# Tuning a minibinder against MsrA

Our target was the peptide methionine sulfoxide reductase MsrA from Sphingobacterium: MKNRLHHFLTLVLGLTVFAACGQPAQGSKDSGQLSVSVQELPERAAGAIDTAIFGAGCFWCVEAQFASLKGVKSVVSGYSGGKKANPTYSQVSSGRSGHAEVIQVLYDTAAISYDELLEAFFLSHDPTQLDRQGNDIGPQYRSIIFAHSKDQYNKSLYYIDKLNAADVYKSKIVTAVEPFKAFYKAEDYHQEYYAKNGQEAYCVYVIKPKMEKFQKVFKDKLK

We began with this 65-residue minibinder: DEDEDQKALNLAGKLHMFLKGGDKKEAKKVKEKLEKAFEKAKFKKENNPEEVRKEIQAVIDKADQ

Predicted starting complex, target first:
């Protein structure tokens, strides 16, 4: 863990991120009082396949990035964090549903660690932008981690603390870390968007440059 | 400048998805926003601005059908 985090910090220090400051900078809820939902989480994954859920802006790009990683079995685009069950893309896009655009990552814990997924998560976006990601404005694009276990929850907080202490970004990380409650799969036409729509302007001029940067950093971990 | 370029590209992606989902009402709202950003966008020379404009215009034209 410490050796891996040191390598990760070295890699990200070469990346300049200019972000609007958000408060609070810790990116977690009240760290002095764990919610009952966090205390109810299992200590760790029950089996060899684990689930991670991340919001890091528009899920089209994040889906493509994580699908390229060795050890990732599937990536499904969806919604989480709001109270409404089975929301539509239109409802989430309004910014009023409480949901974030997220990806659900199923991964083989023997092939890729949650630590490696956290490294990919923080490299995939600017985690210092409150309720937005670049020109995607709204709480549906917020930086957020939904933890399935206390291990995931504690590791997420640990990475945030160390990244902030290393001054990797110009502002504090605003990523929320919350216990997982529910995931709603997005409409079928959202799934594998980059793979199926590679000629669309958004894919060519927005997603592709982000993919190239991501793959350069994670070249040893690509499928 | 770059903000308007990025805004136009993001809205084109959204328009494309609302059209695929058959959500004509939301597609019309996004199309109007896209047209405003598209008029202001200049796109970088290294990104082939004429080709970018064609691709975005094609999505706009689909919304009118």
């Amino acid at each position: 863990m410490k050796n891996r985090l040191h390598h990760f910090l070295t890699l990200v220090l070469g990346l300049t991120v200019f972000a609007a400051c958000g408060q609070p900078a810790q990116g977690s809820k009240d760290s002095g009082q764990l919610s009952v939902s966090v205390q109810e989480l299992p200590e760790r994954a029950a089996g060899a396949i684990d689930t991670a859920i991340f919001g890091a802006g528009c899920f089209w790009c994040v889906e493509a990035q994580f699908a390229s990683l060795k050890g990732v079995k599937s990536v499904v685009s969806g919604y989480s964090g709001g109270k409404k069950a089975n929301p539509t893309y239109s409802q989430v896009s309004s910014g009023r549903s409480g949901h974030a655009e997220v990806i659900q990552v199923l991964y083989d814990t023997a092939a890729i660690s949650y630590d490696e997924l956290l490294e990919a998560f923080f490299l995939s976006h600017d985690p210092t932008q409150l309720d937005r990601q670049g020109n995607d404005i709204g709480p549906q694009y917020r930086s957020i981690i939904f933890a399935h276990s206390k291990d995931q929850y504690n590791k997420s907080l640990y990475y945030i603390d160390k990244l902030n202490a290393a001054d990797v970004y110009k502002s504090k990380i605003v990523t929320a870390v919350e216990p997982f409650k529910a995931f709603y799969k997005a409409e079928d036409y959202h799934q594998e968007y980059y793979a199926k729509n590679g000629q669309e302007a958004y894919c060519v001029y927005v997603i592709k440059p982000k993919m190239e940067k991501f793959q350069k950093v994670f070249k040893d971990k690509l499928k | 400048d770059e903000d308007e370029d990025q805004k136009a590209l993001n809205l084109a992606g959204k328009l494309h998805m609302f059209l695929k989902g058959g959500d004509k009402k939301e597609a019309k709202k996004v199309k109007e926003k896209l047209e405003k950003a598209f008029e202001k966008a200049k796109f970088k020379k290294e990104n082939n601005p004429e080709e970018v404009r064609k691709e975005i215009q094609a999505v706009i034209d689909k919304a009118d059908q």

The site on the target was rich in aromatic residues, including W60, Y89, Y189, Y193, Y202 and Y205, with the acidic D136 and E200 among them. The binder laid its first helix across this surface, while a loop and its third helix reached target Y205. All structures and binding outcomes here were predictions, with no experimental measurements behind them.

In each round, a script mutated the best design so far, which we'll call the reference, and the variant was compared with it. Mutations always refer to the binder.

## Round 1: H16T+F18N

Both positions lay in helix 1. H16 hydrogen-bonded to target Y193 and rested against N197 and E200, while F18 leaned on target Y89 and S90.

Predicted affinity was about unchanged. T16 made no lasting contact, while N18 kept both neighbours and hydrogen-bonded to S90. Apparently neither ring was essential, although a loss and a gain could have cancelled. The starting design remained the reference.

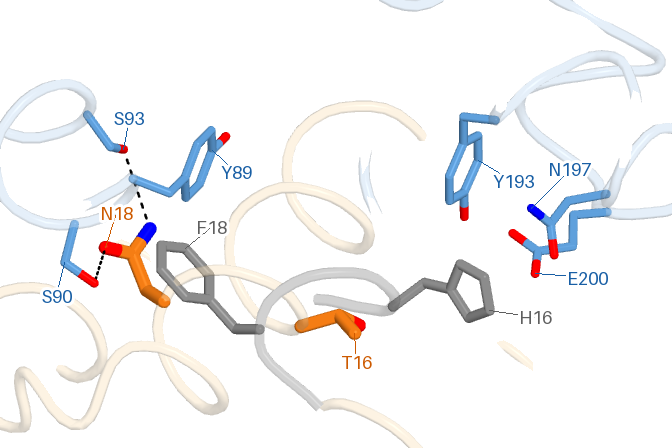
H16T+F18N, with old side chains gray, new ones orange, and target residues, including Y89, S90, Y193 and E200, blue. In every panel, a dashed line is a polar contact in that particular model; the text counts only contacts that most of the models share.

## Round 2: L9V+G13Y

In helix 1, L9 sat against target A201, Y205 and V206, and G13 just grazed target W60, Y193 and Y202.

Predicted affinity decreased, and the pair was dropped. The variant could not be placed reliably on the target, so its contacts were unknown. Tyrosine may have been too bulky for a glycine's space, but the shorter valine could also have contributed.

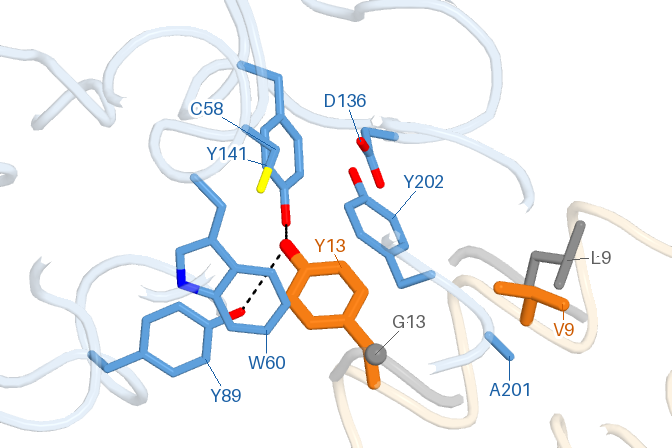
L9V+G13Y among target residues including W60, A201 and Y202.

## Round 3: H16K

This time the histidine that touched target Y193, N197 and E200 became lysine.

Predicted affinity increased greatly, and H16K entered the reference. K16 exchanged the histidine's contacts for a salt bridge with target E200, while binder L9, M17 and F18 picked up target Y202, Y89 and S93, respectively. A long, positive side chain reaching the carboxylate probably explained the gain; the earlier threonine had offered neither reach nor charge.

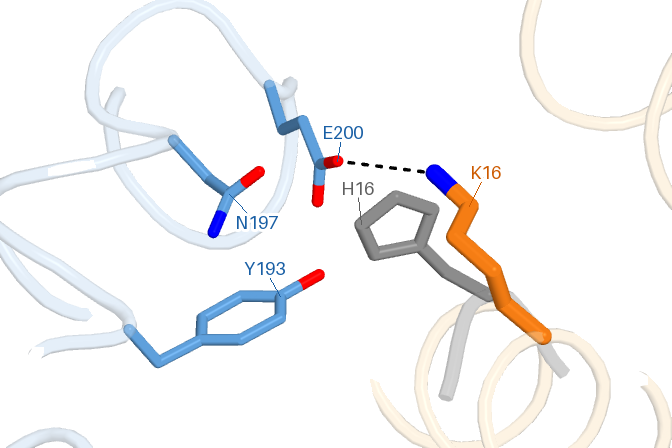
H16K beside target Y193, N197 and E200.

## Round 4: G13A

G13, which now only brushed target W60, received a methyl group.

The mutation was predicted to stabilize the complex and was carried forward. A13 nestled against target W60 and Y202. It likely filled a small hollow between the rings, one that tyrosine might have overfilled. Alanine also favors a helix more than glycine does.

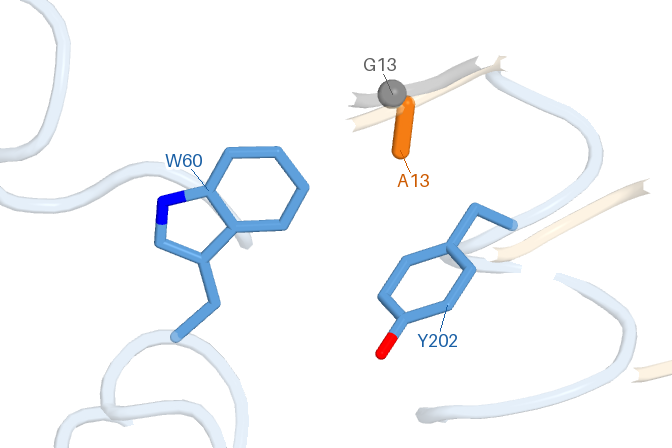
G13A with target W60 and Y202.

## Round 5: K7L

K7, in helix 1, made only glancing contact with target N135 before it became leucine.

Predicted affinity hardly moved, so the reference stood. L7 settled against N135, and binder Q6 and K14 gained contact with target V206 and W60, respectively. A hydrophobic side chain perhaps had little to gain beside a polar amide.

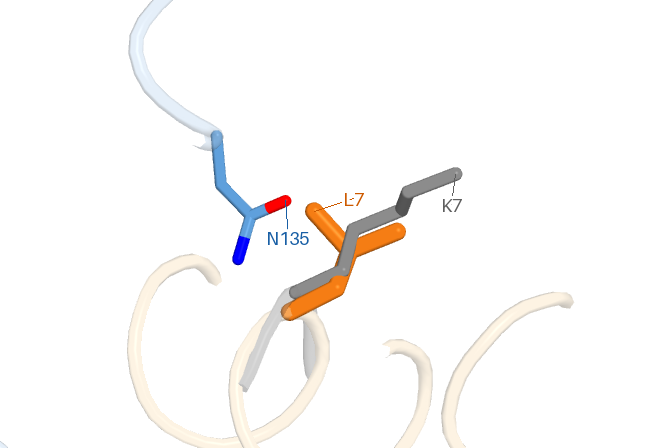
K7L next to target N135.

## Round 6: K20P

Proline replaced K20, which lay against target Y189 near the end of helix 1.

This was predicted to destabilize the complex severely, and lysine stayed. P20 had no steady partner, binder K14 lost a salt bridge with target D136, and binder K29 came near the like-charged target R96. Proline lacks the backbone hydrogen that helical bonding uses, so it may have distorted the helix and shifted the wider interface.

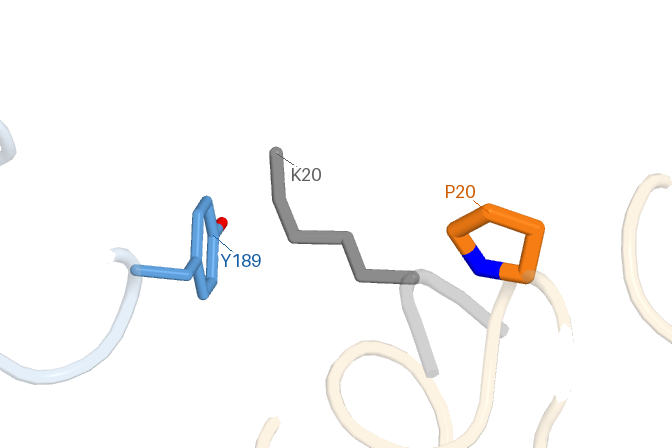
K20P alongside target Y189.

## Round 7: E26M+V30Y

Here we moved to helix 2, where E26 skimmed target S90 and V30 had no persistent target contact.

Predicted affinity increased, and both mutations joined the reference. M26 rested on target S93, while Y30 still found no steady partner. Binder K14 gained target W60, and binder F18 lost target S90. Methionine may have fitted the edge of the site better, or tyrosine may have helped the binder's fold, but neither was tested alone.

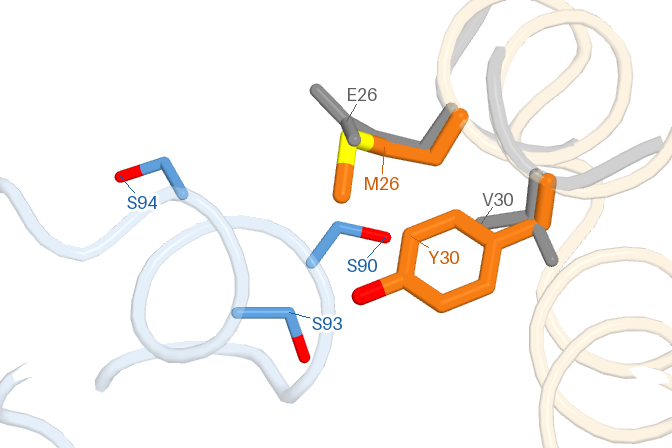
E26M+V30Y with target S90, S93 and S94.

## Round 8: L9F+K14R

Back in helix 1, L9 touched target A201, Y202 and V206. K14 lay against target W60, formed a salt bridge with D136 and hydrogen-bonded to Y141.

The pair left predicted affinity much the same and was not kept. F9 added target Y205, though binder N48 lost its hydrogen bond to that residue. R14 preserved the links to D136 and Y141, traded W60 for target C58 and hydrogen-bonded to Y202. Both replacements plausibly retained the chemistry that mattered.

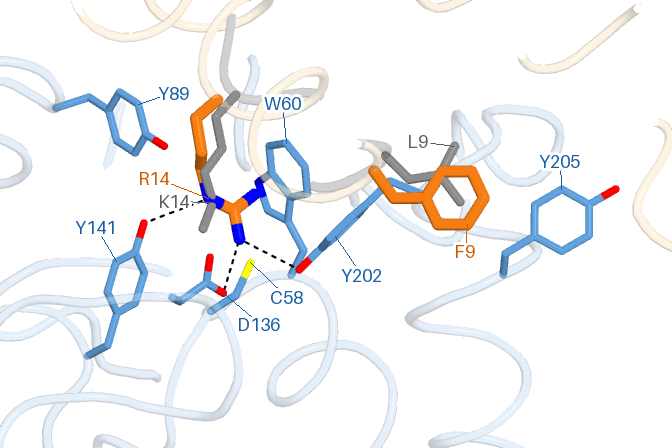
L9F+K14R amid target residues including C58, D136, Y141, Y202 and Y205.

## Round 9: K14N

The same lysine, with its ties to target W60, D136 and Y141, became a shorter, neutral asparagine.

The result was a decrease in predicted affinity, so K14 remained. N14 lost all those partners and hydrogen-bonded to target Y89 instead. Taken with the tolerated arginine, this suggested that the position needed length and positive charge to engage D136.

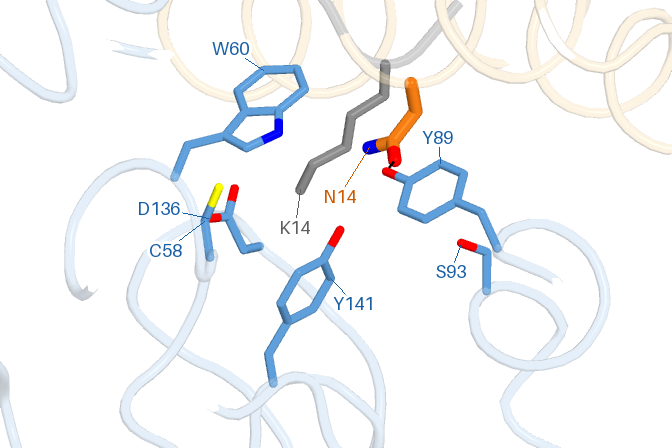
K14N near target residues including W60, Y89, D136 and Y141.

## Round 10: F18I

F18, now resting on target Y89 and S93, became isoleucine.

The predicted stability of the complex was similar, and the reference held. I18 touched only Y89, while binder M26 shifted from target S93 to S90 and S94. As in round 1, the aromatic ring seemed dispensable.

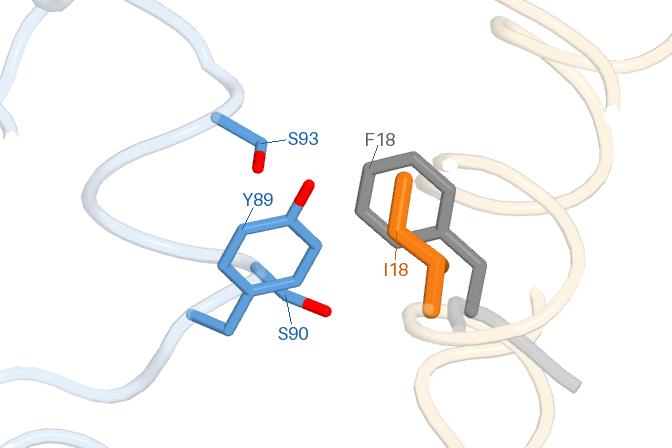
F18I beside target Y89, S90 and S93.

## Round 11: N47Y

Tyrosine replaced loop residue N47, which lay against target Y205 and made a backbone hydrogen bond to it.

There was no appreciable change in predicted affinity, and N47 stayed. Y47 kept both interactions, presumably because a backbone bond depends little on the side chain. Elsewhere, binder L9 gained contact with Y205 while binder N48 lost its bond to it.

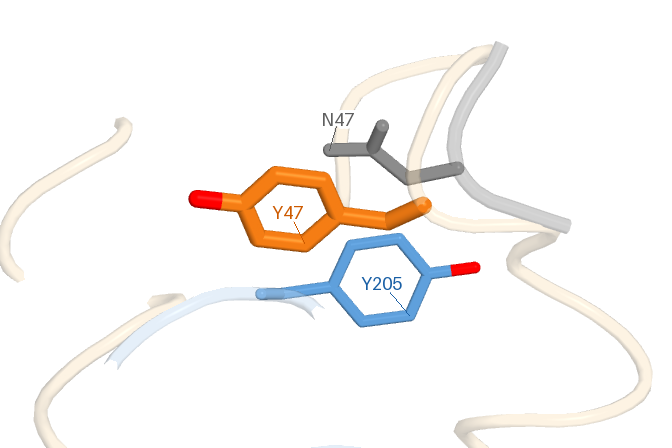
N47Y with target Y205.

## Round 12: M17R

M17, in helix 1, was surrounded by target W60, Y89, Y189, H190 and Y193. Arginine took its place.

The swap was predicted to destabilize the complex and was set aside. R17 retained W60, Y189 and H190 but lost Y89 and Y193. This aromatic pocket probably suited a flexible, nonpolar thioether better than a charged group that is costly to remove from water.

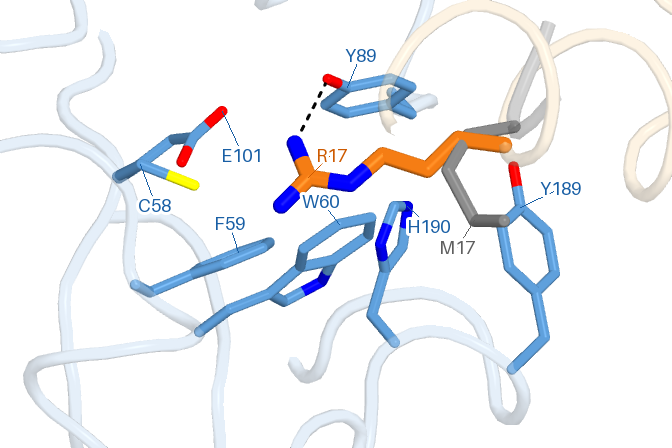
M17R among target residues including W60, Y89, Y189 and H190.

## Round 13: F18Q+K20Y

Before these helix 1 mutations, F18 contacted target Y89 and S93, and K20 contacted target Y189.

Predicted affinity decreased sharply, leaving the reference in place. No dependable binding arrangement emerged, so contacts could not explain the loss. Position 18 had tolerated other residues, which cast suspicion on K20Y, but the two effects were not separated.

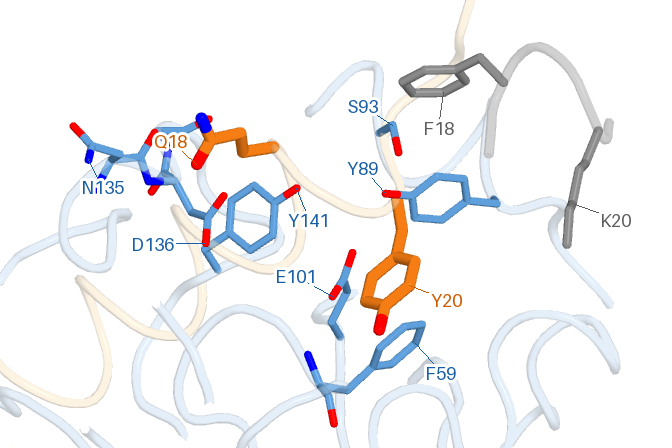
F18Q+K20Y laid onto the reference's pose, with target residues including F59, Y89, S93 and D136.

## Round 14: K7Q

K7, still scarcely reaching target N135, became glutamine.

Predicted affinity stayed level, and lysine was retained. Q7 made the same faint contact. With charged, hydrophobic and neutral polar residues faring alike, this position appeared peripheral.

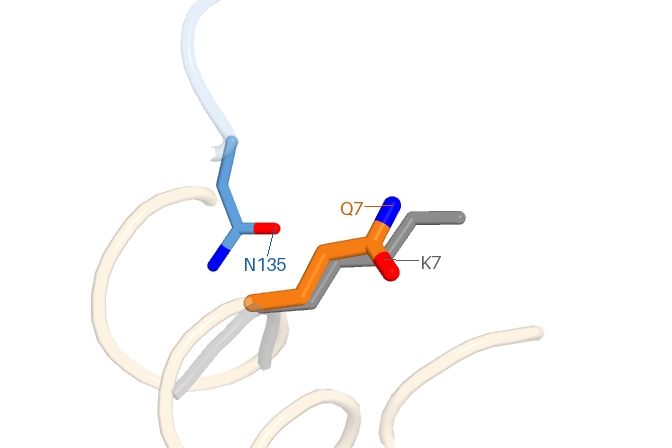
K7Q next to target N135.

## Round 15: N10H

In helix 1, histidine replaced N10, which hydrogen-bonded to target D136 and touched Y202.

The complex was predicted to be about as stable as before, so N10 stayed. H10 lay against target C58, W60 and Y202, and hydrogen-bonded to Y202 in place of D136. The broader packing may simply have offset the lost bond to the acid.

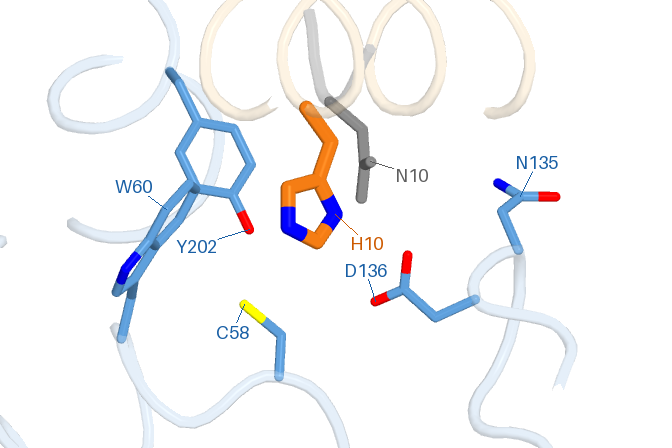
N10H with target C58, W60, N135, D136 and Y202.

## The final design and its lessons

The best design came from round 7 and carried G13A+H16K+E26M+V30Y: DEDEDQKALNLAAKLKMFLKGGDKKMAKKYKEKLEKAFEKAKFKKENNPEEVRKEIQAVIDKADQ

Its predicted affinity was far above that of the start, and its interface was modelled with confidence.

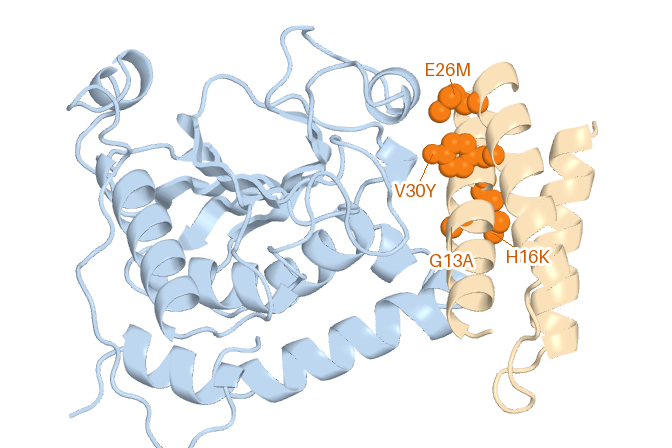
The final complex, with the target pale blue, the binder pale orange and the side chains that differ from the start as orange spheres.

So what did this target want? The predictions favored a first helix with nonpolar side chains against the target's aromatic surface: a sizeable hydrophobic residue at binder position 9, a small alanine at 13 and methionine at 17. Around these, they favored long, positive side chains at 14 and 16, paired with target D136 and E200. M26 and Y30 in helix 2 were favored as a pair, while binder N47, N48 and V52 covered target Y205.

Binder positions 7, 10, 18 and 47 accepted substitutions without predicted benefit, even when contacts were added. The predictions argued against a short, neutral residue at 14, arginine at 17 and proline at 20. Less certainly, because each came with another mutation, they also argued against tyrosine at 13 or 20.